Mutations in a minibinder against a HicB-like antitoxin

The target is the HicB-like antitoxin of toxin-antitoxin system domain-containing protein from Staphylococcus delphini.

Target sequence: MKYHFYAVLQQEGTDYNVYFPDLPGVITCGSDIEEAVFMAQDALKGHLFVMEDDNDAIPRPSKFQELMNNLDTNEQLQLVTVETYQ

Starting minibinder sequence: SDRTAARWIDMLLAAARGLIAGGRPNLVFFRMIAAYTEQALAEAKPEYRQTFQEKLDDIRRLIAQGKAMQ

A model of the two together, with the target as the first chain:
Amino acid sequence: MKYHFYAVLQQEGTDYNVYFPDLPGVITCGSDIEEAVFMAQDALKGHLFVMEDDNDAIPRPSKFQELMNNLDTNEQLQLVTVETYQ
Amino acid sequence: SDRTAARWIDMLLAAARGLIAGGRPNLVFFRMIAAYTEQALAEAKPEYRQTFQEKLDDIRRLIAQGKAMQ
Repeated sequence: MKYHFYAVLQQEGTDYNVYFPDLPGVITCGSDIEEAVFMAQDALKGHLFVMEDDNDAIPRPSKFQELMNNLDTNEQLQLVTVETYQ
Repeated sequence: SDRTAARWIDMLLAAARGLIAGGRPNLVFFRMIAAYTEQALAEAKPEYRQTFQEKLDDIRRLIAQGKAMQ
């Protein structure tokens, strides 16, 4: 399955924390934006794999405009695309 | 589901332990794990309550360990 979800990248000093508004618990971090994005892809793929394996309902991804107004000044959106098929 | 949350929290705990071992504790990340685990415990079926409580205790220990390293 191919999925598109927005991650929020929250800057903390030189580090970034990552969470997905639509998927509680899909969280990670990175020491720069490039690592944070890579880790976001990995975390999203892993979590969706577990959800698919357990036959959990996967929520509809929010649209950019639905998320934009809720961001803090140290936060930015990143669209993350992953595929759970092997 | 409770099974998905339990399996995923184990993955998060492993990541947190890796950060500790690498000398790079991230308390904001650890507190995010704790908050998710607290939510899972609050929503858990009775048979999962002990499981999530144990995971919550685990992340709380990692938070304390990370504070001591900083």

All structures and effects on binding described here are computational predictions, not laboratory measurements.

What happens when p.Val28Thr places a hydroxyl in the binder's second helix? The variant ranks higher than the starting design and becomes the baseline, the design on which further mutations are made and judged. Valine rests against target Glu12 and Asn17. Threonine, similar in size, keeps the Asn17 contact and hydrogen bonds to Glu12, which probably suits this polar patch better. Elsewhere, binder Arg3 stops packing against target Asp54.

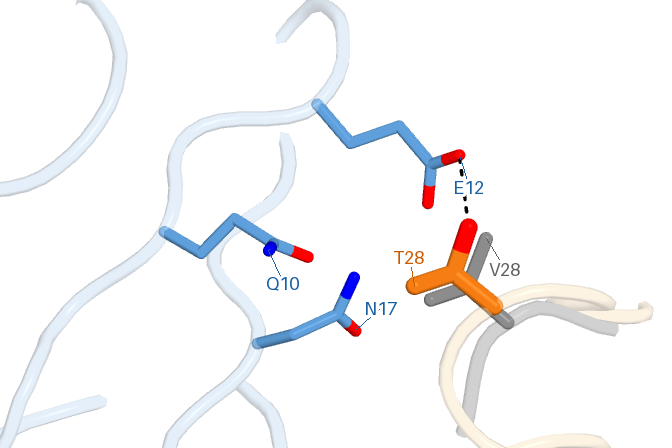
Binder p.Val28Thr, with the old side chain in gray, the new one in orange, and target Gln10, Glu12 and Asn17 in blue. Here and below, any dashes link polar atoms that lie close in one sampled model; some don't hold up in repeat predictions, and the text doesn't count them.

How does p.Leu19Trp, in the first helix, fare? It underperforms in silico, so leucine stays. Leucine only grazes target Cys29, whereas tryptophan lies against it. However, binder Asn26 loses its hydrogen bond to target Asn17, and binder Thr4 trades target Val50 for Met51 and Asp56. The bulky ring may gain its contact by shifting the rest of the binder.

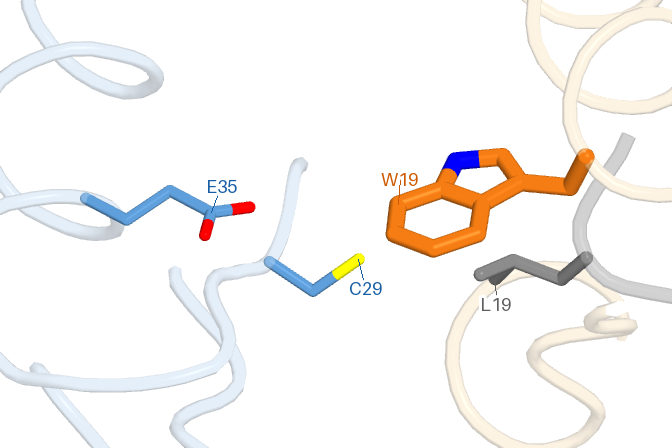
Binder p.Leu19Trp beside target Cys29 and Glu35.

What is the effect of p.Thr4Gln, early in the first helix? It is predicted to destabilize the complex and is dropped. Both residues touch target Val50, but glutamine lacks threonine's hydrogen bonds to target Asp54 and Asp56. Binder Ser1 also loses a hydrogen bond to Asp56, and binder Arg3 and Arg7 lose salt bridges to target Asp54 and Asp53, respectively. The short hydroxyl side chain seems to organize this polar network.

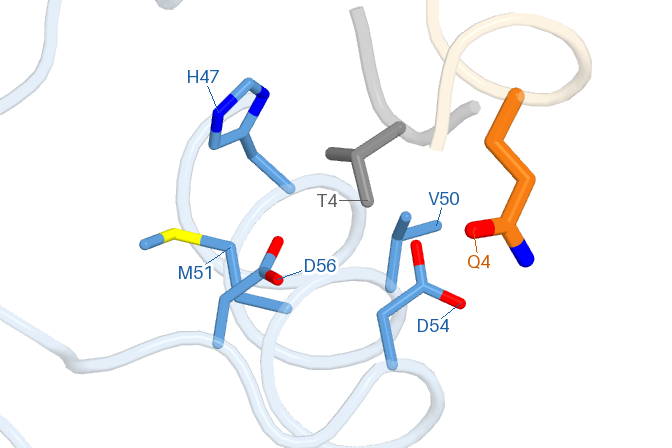
Binder p.Thr4Gln with target Val50, Met51, Asp54 and Asp56.

Where does p.Met32Leu, in the second helix, rank? It ranks lower than the baseline, and methionine remains. Methionine spans target Tyr19 and Ile27, while leucine meets only Ile27. Although both are hydrophobic, the branched leucine probably lacks the reach of the flexible methionine.

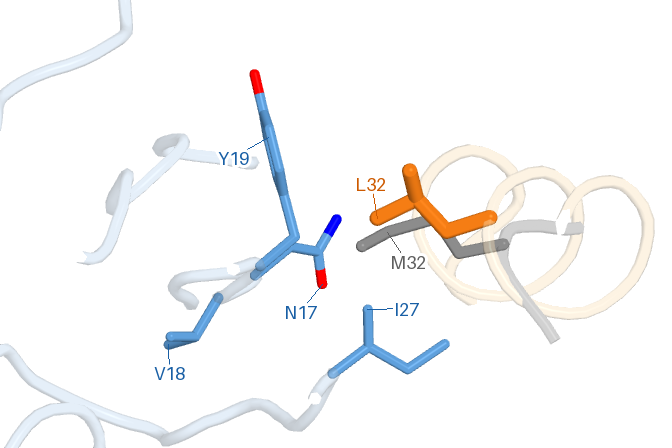
Binder p.Met32Leu near target Tyr19 and Ile27.

What follows from p.Trp8Tyr, an aromatic exchange in the first helix? The mutation is predicted to be severely damaging and is discarded. Tryptophan donates a hydrogen bond to the backbone of target Gly25 and lies against Ala43, Gly46 and His47 on a target helix. With tyrosine, the binder cannot be placed reliably, so its contacts are unknown. The smaller ring may be unable to supply both the packing and the bond.

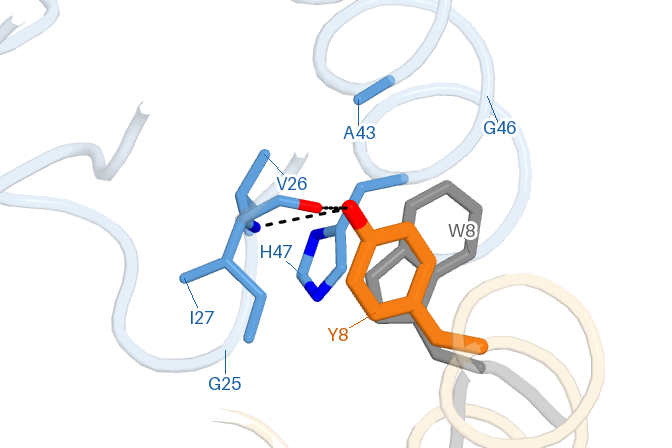
Binder p.Trp8Tyr among target Gly25, Ala43, Gly46 and His47.

Does p.Arg24His, in the loop after the first helix, change the ranking? It is predicted to be tolerated, ranking about level with the baseline, which keeps arginine. Arginine only brushes target Asp15 and Ser31, and histidine makes no lasting contact, suggesting that neither contributes much to the interface.

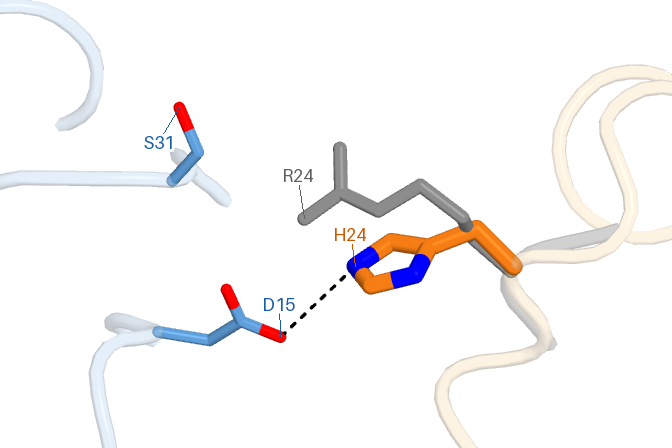
Binder p.Arg24His with target Asp15 and Ser31.

How does the design respond to p.Leu12Phe in the first helix? The variant ranks far lower and is set aside. Leucine makes a hydrophobic contact with target Ile27, while phenylalanine yields no dependable model of the complex. A plausible reading is that this space fits an aliphatic side chain but not a larger, rigid ring.

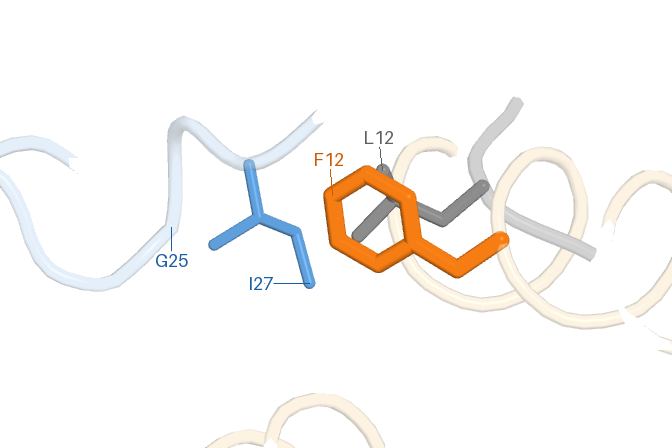
Binder p.Leu12Phe beside target Gly25 and Ile27.

What does p.Met32Thr do in the second helix? It underperforms in silico, leaving the baseline unchanged. Threonine retains the contact with target Ile27 but gives up Tyr19, probably because it is too short. Binder Arg3 regains its packing against target Asp54, which apparently does not compensate.

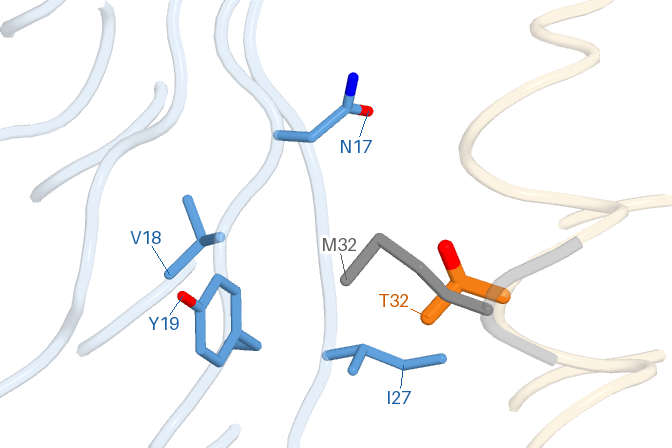
Binder p.Met32Thr near target Tyr19 and Ile27.

How does p.Leu12Tyr compare with the baseline? It is predicted to destabilize the complex greatly, so the first helix keeps its leucine against target Ile27. No trustworthy binding arrangement emerges for the variant. Since phenylalanine behaves likewise, aromatic bulk is a likelier cause than the tyrosine hydroxyl.

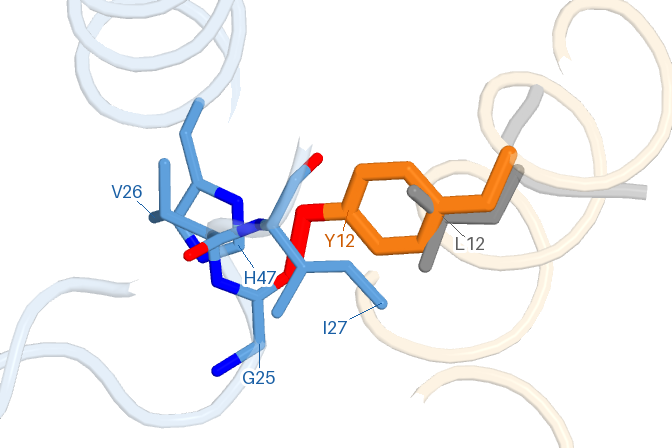
Binder p.Leu12Tyr with target Gly25, Val26, Ile27 and His47.

What comes of p.Ala15Arg, which puts a long, charged side chain on the first helix? The variant outperforms the baseline by a wide margin in silico and replaces it. Alanine has no persistent contact with the target. Arginine forms a salt bridge with target Glu35, hydrogen bonds to the backbone of target Cys29 and rests against target Met39. The gain probably comes from using both its charged tip and its long stem on a surface that alanine cannot reach.

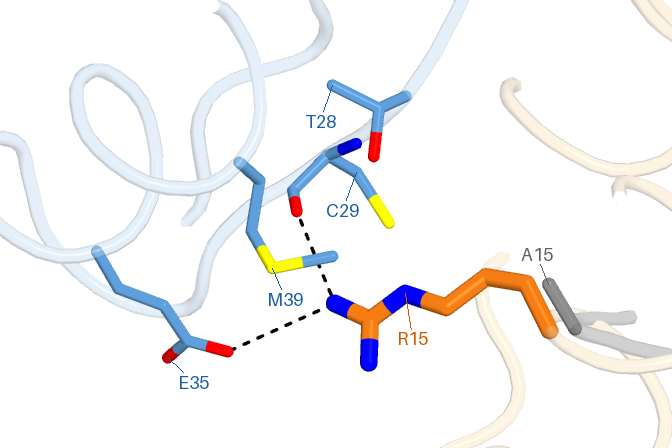
Binder p.Ala15Arg among target Thr28, Cys29, Glu35 and Met39.

What is the outcome of p.Met11Val, also in the first helix? It is predicted to be advantageous and joins Thr28 and Arg15 in the baseline. Neither methionine nor valine engages the target consistently, so the contacts do not explain the result. An effect on the binder's own packing is possible.

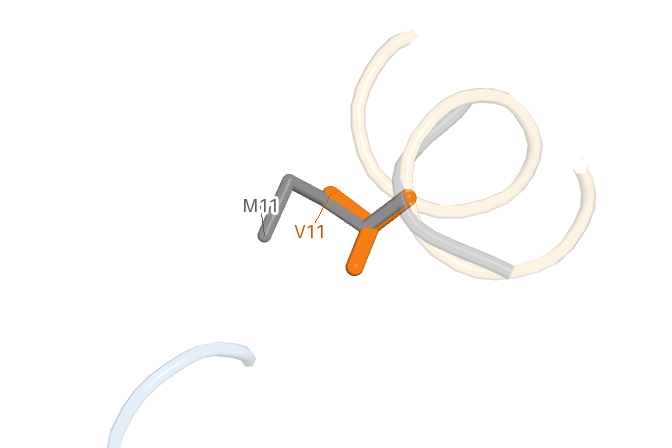
Binder p.Met11Val, with no target residue close enough to draw.

How does p.Ser1Thr, at the binder's amino terminus, fare? It ranks lower, and serine is retained. Serine hydrogen bonds to target Asp56 through both backbone and side chain. Threonine keeps the side-chain bond and adds packing against Asp56 but loses the backbone bond. Its extra methyl group may alter how the chain end sits.

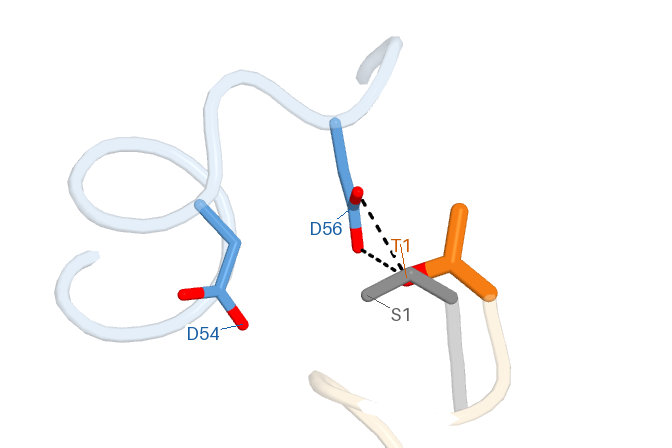
Binder p.Ser1Thr beside target Asp54 and Asp56.

What happens with p.Met32Val in the second helix? The mutation is predicted to be damaging and is not kept. Valine touches target Ile27 but misses Tyr19, and neighboring binder Ile33 loses its own contact with Ile27. As with leucine and threonine, insufficient reach is the likely problem.

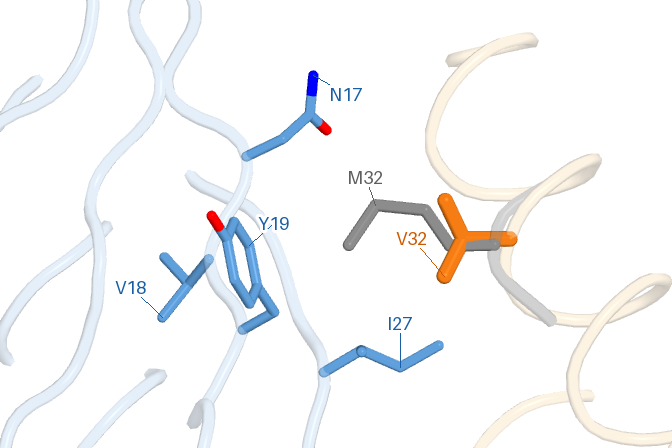
Binder p.Met32Val near target Tyr19 and Ile27.

Where does p.Arg7Gln, in the first helix, leave the design? It underperforms badly in silico, so arginine stays. Glutamine preserves the packing against target Val50 but, being neutral, cannot form arginine's salt bridges with target Asp53 and Asp54. Positive charge facing this acidic stretch appears to matter greatly.

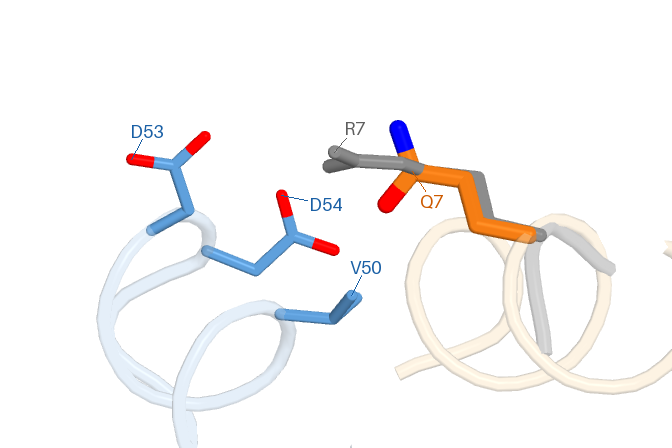
Binder p.Arg7Gln with target Val50, Asp53 and Asp54.

What is the effect of p.Met32Arg in the second helix? It ranks about the same as the baseline, which keeps methionine. Arginine maintains the packing against target Tyr19 and Ile27 and adds a hydrogen bond to target Gln10. This supports the idea that length matters here, with arginine's stem standing in for methionine. The new bond brings no evident net benefit.

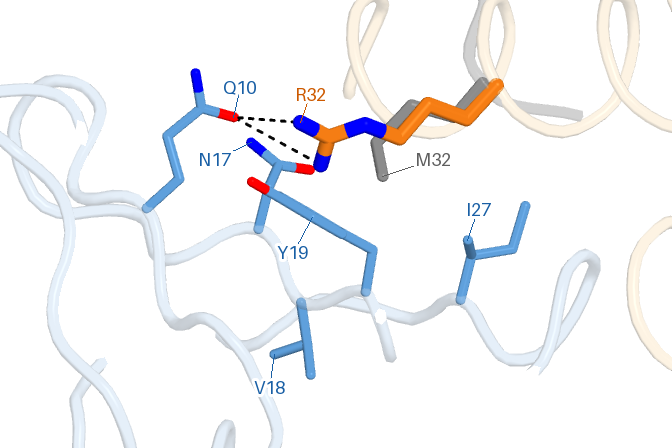
Binder p.Met32Arg near target Gln10, Tyr19 and Ile27.

How does p.Trp8Asn, in the first helix, turn out? It is predicted to destabilize the complex strongly and is discarded. Asparagine still hydrogen bonds to the backbone of target Gly25, but the packing against target Ala43, Gly46 and His47 disappears. A new hydrogen bond from binder Ser1 to target Asp54 does not make up the difference. Much of tryptophan's value therefore seems to lie in its broad ring.

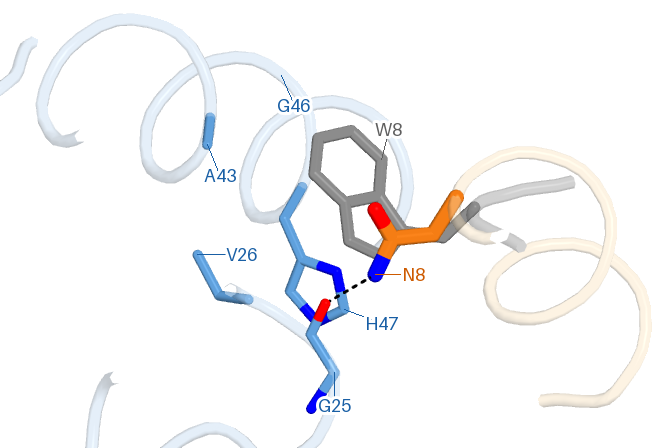
Binder p.Trp8Asn among target Gly25, Ala43, Gly46 and His47.

The best design overall carries p.Met11Val, p.Ala15Arg and p.Val28Thr. It ranks far higher than the starting design, and its interface is predicted with confidence.

Final sequence: SDRTAARWIDVLLARARGLIAGGRPNLTFFRMIAAYTEQALAEAKPEYRQTFQEKLDDIRRLIAQGKAMQ

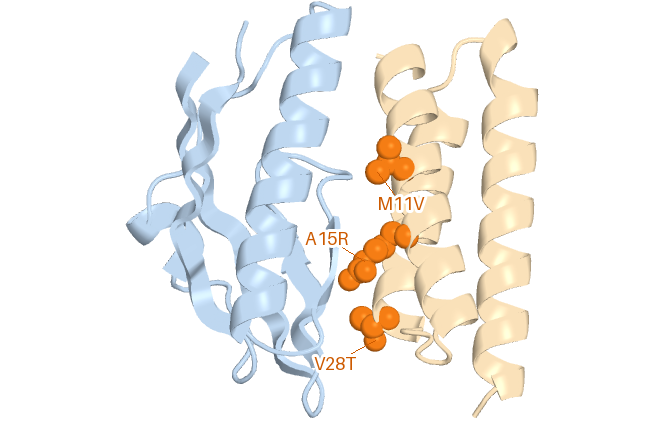
The whole final complex, with the target in pale blue, the binder in pale orange and the side chains that differ from the start as orange spheres.

Against this target, the predictions favor a hydrophobic center flanked by well-matched polar groups. In the center, binder Trp8 supplies a broad ring and a hydrogen bond donor, Leu12 sets an aliphatic side chain against target Ile27, and position 32 needs a long, flexible residue, methionine or arginine, that also reaches target Tyr19. Binder Phe29 and Ile33 add packing around target Ile27, and binder Tyr36 covers target Pro24 and Gly25, although no variant tests these positions.

Around the center, the predictions favor arginine at binder position 7 for target Asp53 and Asp54, and at position 15 for target Glu35. Small hydroxyl residues suit the other acidic sites, with binder Ser1 facing target Asp56, binder Thr4 facing target Asp54 and Asp56, and binder Thr28 facing target Glu12. Valine is preferred to methionine at binder position 11 for reasons that remain unclear. The binder changes to avoid, on these predictions, are aromatic rings at position 12, smaller replacements for Trp8, loss of the charge at 7, short or branched residues at 32, and added bulk at 1, 4 or 19.